# Fitting a helical minibinder to a bacterial DUF488 protein

The starting design is a 72-residue minibinder that lays its second and third helices, and the loop between them, against a bacterial DUF488 domain-containing protein. All structures and binding outcomes here are computational estimates, and none has been measured.

Target sequence: MKIKLKRIYETFSPTDGYRVLVDRLWPRGISKENAHIEEWNKELAPSNELRKWFHHDPKLWKVFSEKYETELKEKGSGKEFLDRNKKQNLITLVYAAKDELHCHPLILKKYLENLILNDKIS

Starting binder: MTYMERQMEKIAQAVFQKYMAAPPEKQNETFVDNEIEMFLLDLLKDDLPADEMFMVADRTFDRAMELVRAAQ

Structure prediction before any mutation:
Amino acid sequence: MKIKLKRIYETFSPTDGYRVLVDRLWPRGISKENAHIEEWNKELAPSNELRKWFHHDPKLWKVFSEKYETELKEKGSGKEFLDRNKKQNLITLVYAAKDELHCHPLILKKYLENLILNDKIS
Amino acid sequence: MTYMERQMEKIAQAVFQKYMAAPPEKQNETFVDNEIEMFLLDLLKDDLPADEMFMVADRTFDRAMELVRAAQ
Repeated sequence: MKIKLKRIYETFSPTDGYRVLVDRLWPRGISKENAHIEEWNKELAPSNELRKWFHHDPKLWKVFSEKYETELKEKGSGKEFLDRNKKQNLITLVYAAKDELHCHPLILKKYLENLILNDKIS
Repeated sequence: MTYMERQMEKIAQAVFQKYMAAPPEKQNETFVDNEIEMFLLDLLKDDLPADEMFMVADRTFDRAMELVRAAQ
């Protein structure tokens, strides 16, 4: 299983595989018909509280990353998601945020990749 | 006016005030989008289908931008 990232506002490609929206809110300006989303998984997004605290501030990125990873571990949402999608060869995590260096899908991708690796070793 | 329409108007007005108080380098559409997001995270929690959430977000943004353009 391979995991990629893509902003929802980038051009859809048939080669994107299983497209999963990992934002809490539906992105502005993109209809459900045009989004080509296979799954909207709000449980993979940061909590509303953490998202509001972060408020797109790059200075908070390190602390945000640590808090978000803790949320994922405590909720078990990453494992649940991977267990349901074992048949997928490629998953594309889709998101709206403009800051490609300080956006939660970076943390989520690494977290899911680590779960996949640990499962293969176990 | 429905409950949701009242909420969208309240959010648009609040975001407009934040916009007008923000430094000039932050006064752009991205700021409006980001501040609307903060209010919608509280308002919408987990309850709306994609189509309804899309509509709420779009209408709130359009109304906030109407206020911004009228003030220029």

On binder helix 2, L41 nestles among the target's R24, L25, N48, R51 and K52, while D33, E37 and D42 form salt bridges with the target's R28, R51 and K52, respectively. In the binder's loop, D46 pairs with target R24. Helix 3 rests A50 and M53 against the target's W26 and W40.

Each variant is made from the current lead, the best design so far, and compared with it. Replacements always refer to the binder.

## The connecting loop and its flanking helices

The loop replacement D46→K is predicted to impair binding. Aspartate forms a salt bridge with target R24, whereas lysine finds no lasting partner, and binder L41 also loses touch with R24. The likely cost is the missing negative charge beside that arginine.

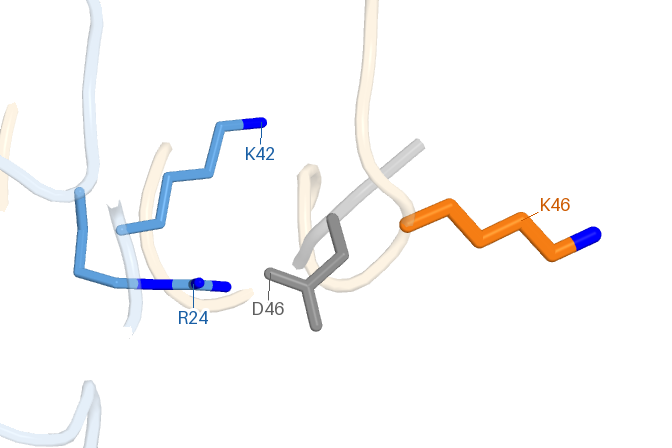
D46→K near target R24 and K42, with the old side chain in gray, the new one in orange and target residues in blue. In every panel, a dashed line is a polar contact in that particular model; the text follows the consensus of the predictions, so the two can differ.

With L40→W in helix 2 and F61→Q in helix 3, the modelled interaction gets much weaker. Originally, L40 only grazes target L25 and F61 lies against target R28. The variant cannot be placed reliably, so its contacts are unknown. Added bulk at position 40, the lost ring at 61, or both could be responsible.

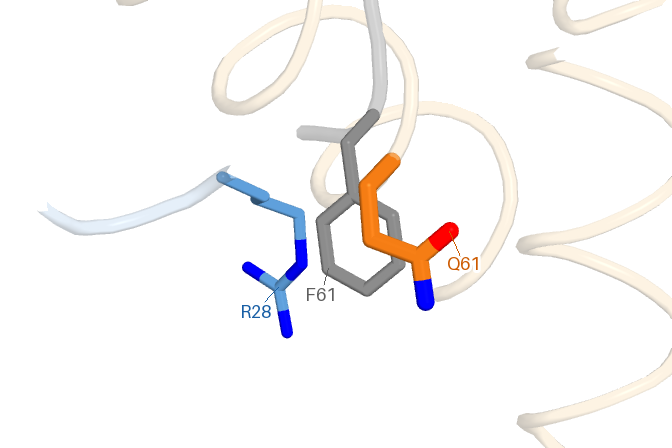
F61→Q beside target R28.

Combining E37→W in helix 2 with D58→Y in helix 3 is predicted to impair binding severely. E37 touches target L25, pairs with R51 and hydrogen-bonds to H56, while D58 hydrogen-bonds to the backbone of target G29. Large aromatics probably replace these polar links poorly, but no dependable pose emerges to show which change matters.

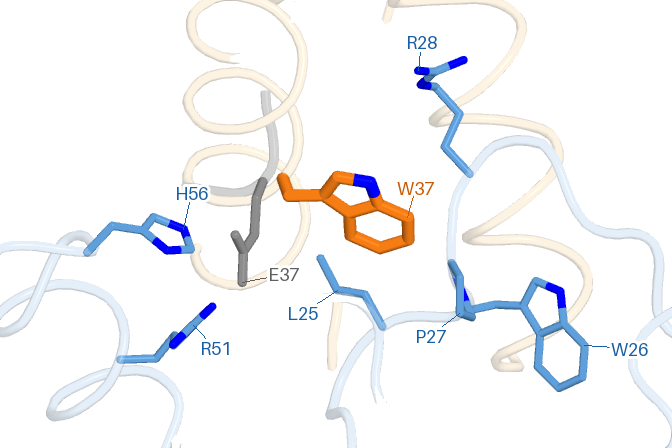
E37→W, with the variant laid onto the earlier design's pose, among target L25, W26, P27, R28, R51 and H56.

E35→D and L41→A, both in helix 2, make the modelled interaction far weaker. One shortens a side chain that hydrogen-bonds to target H55, and the other trims the leucine lodged between target R24, L25, N48, R51 and K52. Lost reach and lost packing are both plausible causes, though the variant's placement is uncertain.

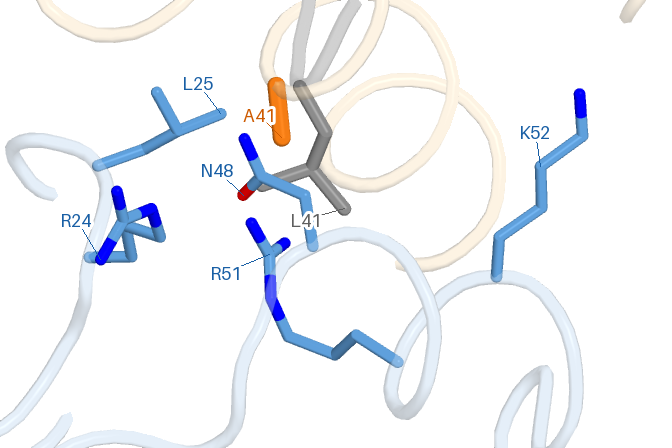
L41→A among target R24, L25, N48, R51 and K52.

Back in the loop, D46→Q is predicted to impair binding. Like lysine, glutamine gives up the salt bridge to target R24 and makes no stable contact instead. Because glutamine is neutral, this suggests that losing the aspartate is costly even without charge repulsion.

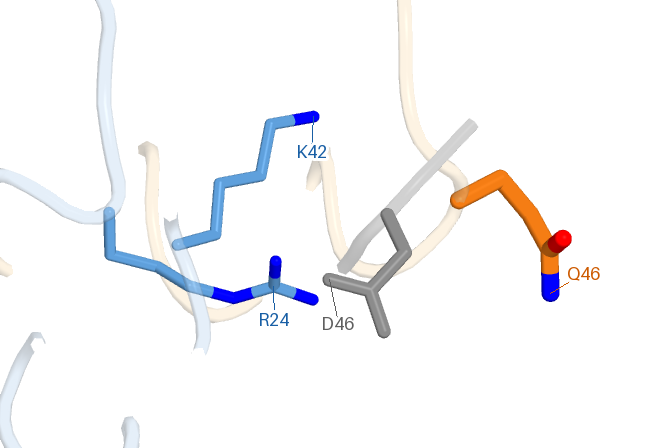
D46→Q near target R24 and K42.

## Around the target's leucine and tryptophans

M53→N, in helix 3, leaves predicted binding about the same. Methionine contacts target L25, W26 and W40, and the shorter asparagine still reaches both tryptophans. Losing L25, along with binder L41's contact with target R24, appears tolerable, but the replacement is not kept.

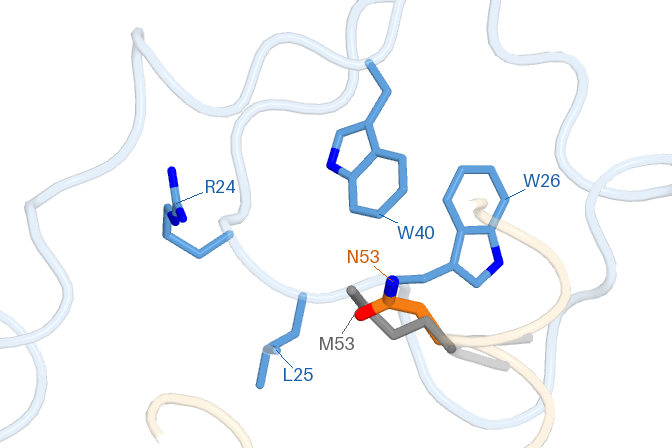
M53→N with target R24, L25, W26 and W40.

The modelled interaction gets weaker with L40→Y in helix 2. Both side chains merely brush target L25, so the ring seems to add little. Elsewhere, binder D58 gains a salt bridge to target R28 while binder M53 loses target W40, leaving no single clear cause.

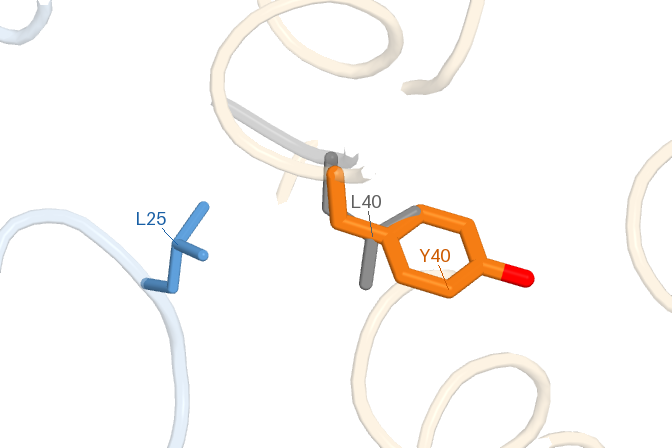
L40→Y beside target L25.

In the loop, L48→D is predicted to improve binding. Leucine only skims target W40 and K42, and aspartate only skims K42. However, binder D46 gains a backbone hydrogen bond with target K42 and binder A57 now meets target R28, although binder L41 loses target R24. An acid near that lysine may help the loop settle. This variant replaces the starting design as the current lead.

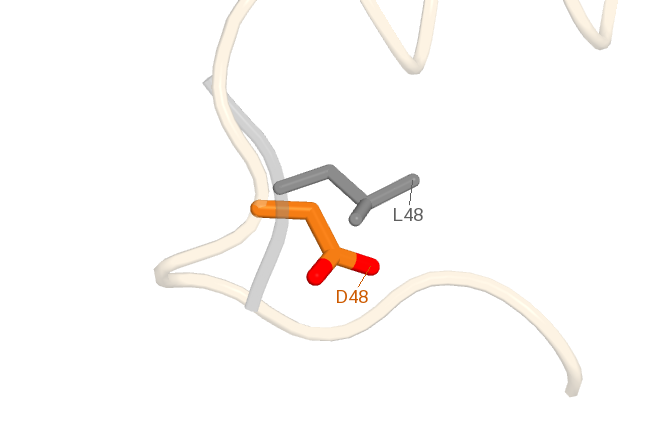
L48→D, with no target residue close enough to be drawn.

## Helix 2 and the target's histidines

E37→Y weakens the modelled interaction. Glutamate's salt bridge to target R51 and hydrogen bond to H56 give way to tyrosine packing against L25 and R51. Binder L41 regains target R24, while binder F54 loses target S31. Packing is apparently a poor substitute for the charged contact here.

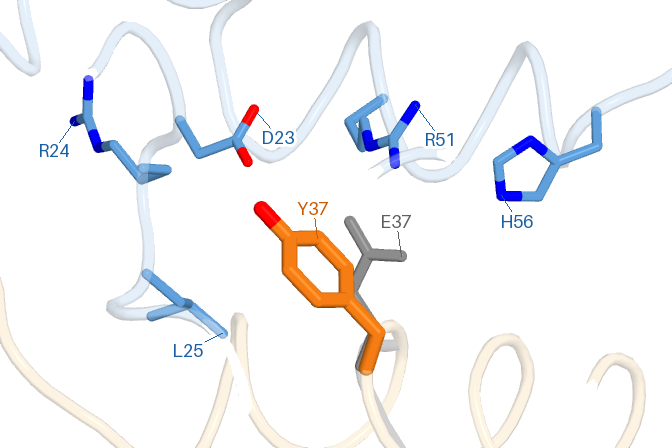
E37→Y among target D23, R24, L25, R51 and H56.

Together, E35→R and F61→V are predicted to impair binding greatly. The first reverses the charge of the residue bonded to target H55, and the second removes the flat ring lying against target R28. The new complex is too uncertain to interpret, and neither replacement can be blamed alone.

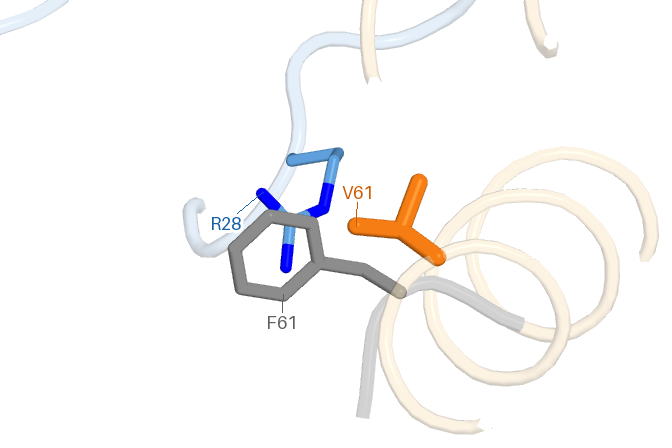
F61→V beside target R28.

With N34→S in helix 2 and L44→V in the loop, the modelled interaction gets weaker. In the current lead, N34 touches and hydrogen-bonds to target H56, and L44 leans on target L25. The shorter side chains hardly reach those partners. Despite some new packing elsewhere, binder E37 loses its bond to target H56 and binder M53 loses target L25, suggesting a looser fit at both spots.

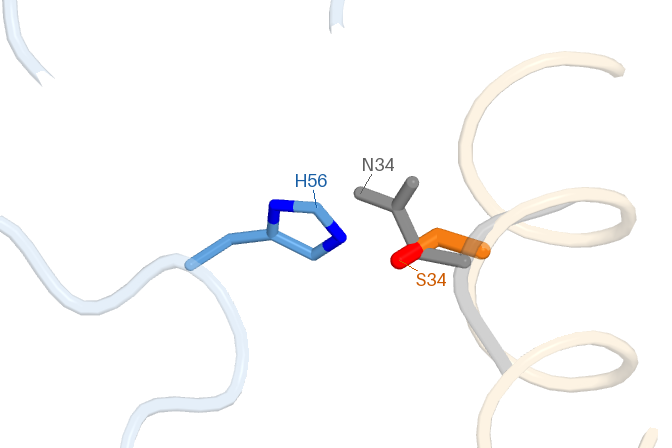
N34→S beside target H56.

## Helix 3 and the binder's periphery

The neighbouring helix 3 replacements M53→H and F54→R are predicted to improve binding substantially. Histidine preserves methionine's packing against target L25, W26 and W40 and adds a hydrogen bond to the W26 backbone. Arginine retains phenylalanine's contacts with target I30 and S31 but drops W26 and G29. Binder D46 also gains packing against target K42.

A ring that both packs and hydrogen-bonds is an appealing explanation, but neither replacement is tested alone. Both are carried forward, alongside D48, in the current lead.

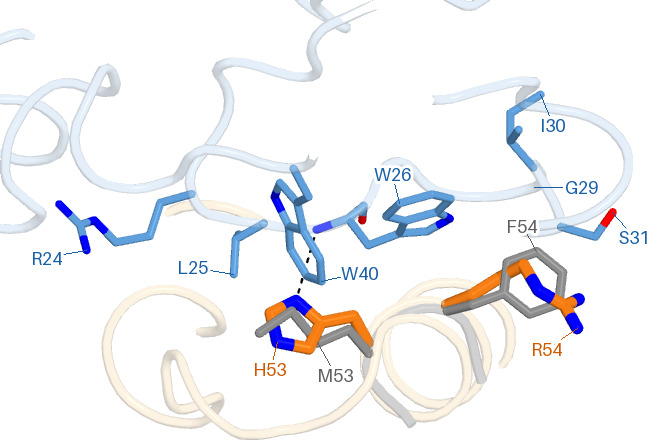
M53→H and F54→R with target R24, L25, W26, G29, I30, S31 and W40.

On helix 1, Q7→K makes no appreciable difference to predicted binding. Neither side chain holds a contact with the target, which fits the result, and Q7 stays.

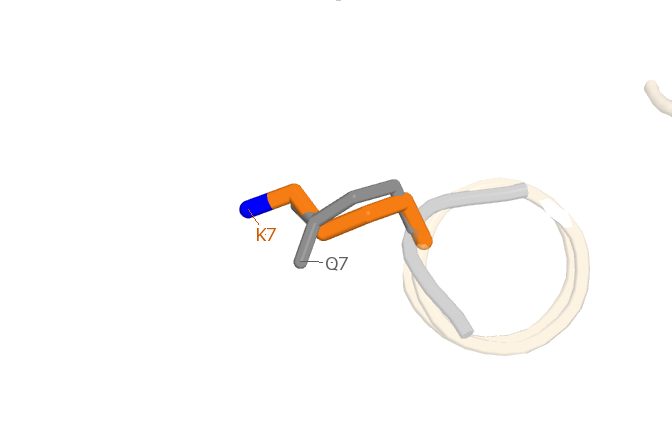
Q7→K, with no target residue near enough to be shown.

D47→S in the loop and A50→P in helix 3 leave the modelled interaction essentially unchanged. Position 47 has no regular partner either way, and proline touches target W26, K32 and W40 just as alanine does. Binder T30 loses its packing against target K98, with little apparent net effect. The current lead stands.

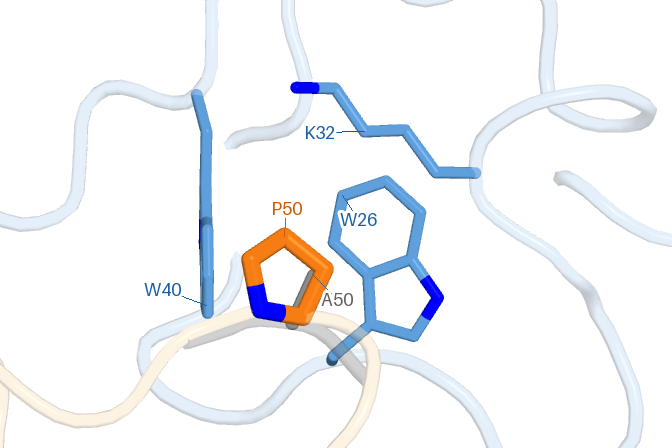
A50→P against target W26, K32 and W40.

## The acidic side chains of helix 2 and the loop

Pairing D33→N with D46→E makes the modelled interaction much weaker. At position 33, the salt bridge to target R28 becomes a neutral hydrogen bond. Glutamate at 46 keeps the salt bridge to target R24 and the backbone bond with K42, but no longer packs against either. The binder also loses T30's packing with target K98 and N34's bond to target H56. Charge at 33 and side-chain length at 46 could both contribute.

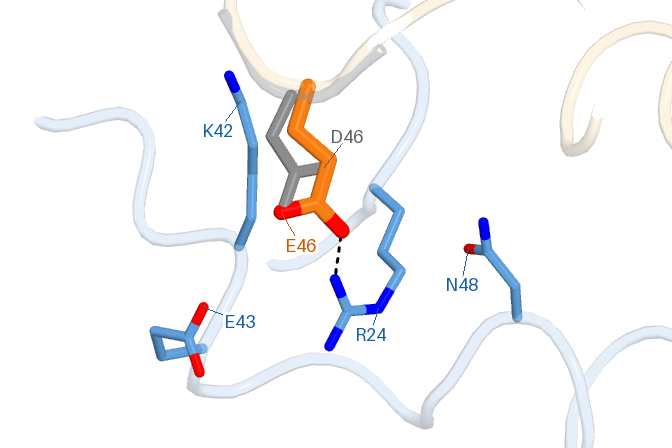
D46→E among target R24, K42, E43 and N48.

On its own, D33→Q is predicted to impair binding. Glutamine touches and hydrogen-bonds to target R28 but cannot keep the salt bridge. Binder E37 trades its bond to target H56 for contact with L25, and binder T30 no longer packs against target K98. Both amide variants are consistent with R28 preferring a charged partner.

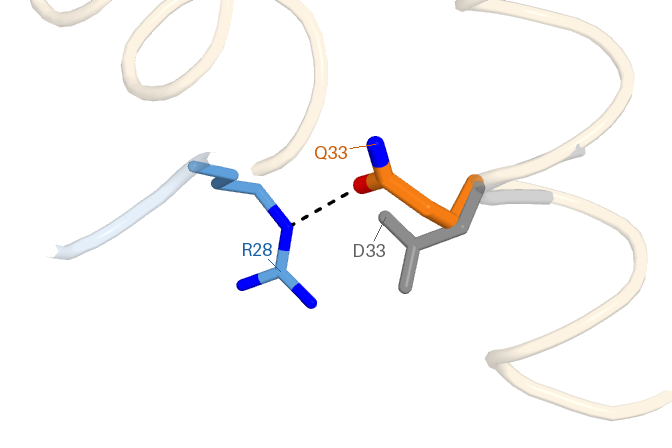
D33→Q beside target R28.

E37→K with L40→E sharply weakens the modelled interaction. Lysine touches target L25 but forfeits glutamate's links to R51 and H56, while position 40 contacts target L25 before and after. Binder N34 also loses its bond to target H56. A positive charge facing arginine and an acid against leucine both look unfavorable, although their effects cannot be separated.

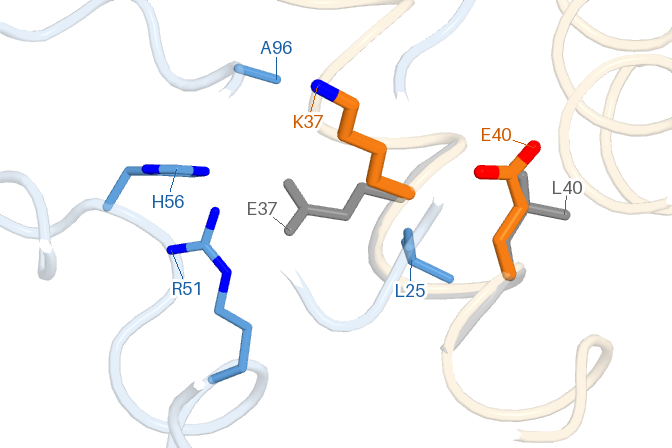
E37→K and L40→E with target L25, R51, H56 and A96.

In the loop, D48→Y is predicted to impair binding. Both residues make only glancing contact with target W40 and K42, so the effect is probably indirect. Binder D46 loses its salt bridge to target R24, and binder T30 and L41 lose packing against target K98 and K52, respectively. New contacts from binder D47 to target K42 and binder E37 to target L25 apparently do not compensate, and D48 is retained.

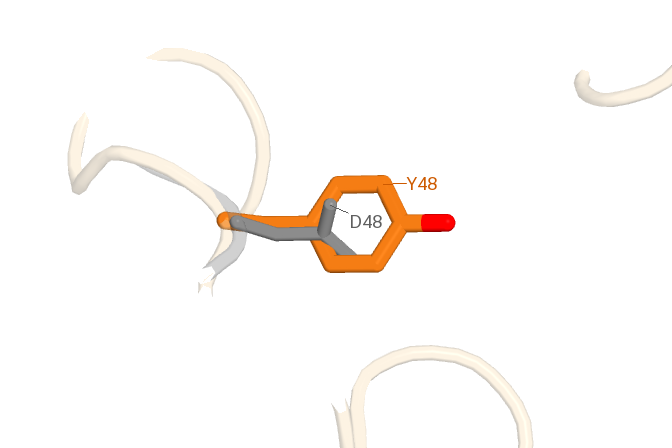
D48→Y, with no target residue close enough to appear.

## What this target wants from a binder

The best design overall carries L48→D, M53→H and F54→R. Its interface is modelled with confidence, and its predicted binding is much stronger than that of the starting design.

Final binder: MTYMERQMEKIAQAVFQKYMAAPPEKQNETFVDNEIEMFLLDLLKDDDPADEHRMVADRTFDRAMELVRAAQ

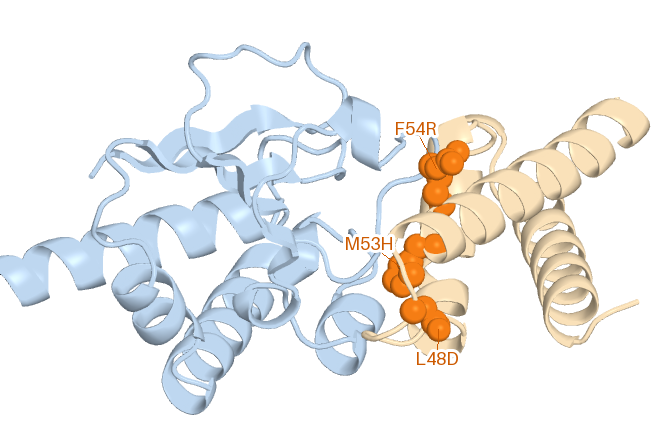
The final complex, with the target in pale blue, the binder in pale orange and side chains that differ from the start as orange spheres.

The predictions favor acids facing this target's arginines: binder D33 at R28, E37 at R51 and D46 at R24. Each has support from a single replacement. They also favor aspartate over leucine or tyrosine at binder position 48, perhaps through its influence on the loop.

Between those charges, the modelled interface uses binder leucines 40, 41 and 44 to cover target L25. Binder M38 and D42 meet target K52, and the polar N34 and E35 reach target H56 and H55. On helix 3, the favored combination is H53 against the target's tryptophans with R54 beside its I30 and S31, while binder D58 bonds to the target's G29 backbone and F61 lies against its R28. Many of these positions change only in pairs or not at all, so their individual importance is uncertain.

The predictions argue against neutralizing or reversing the arginine-facing acids and against large aromatics at binder positions 37, 40 and 48. More tentatively, they disfavor shortening the side chains at 34, 35, 41 and 44 or removing the ring at 61.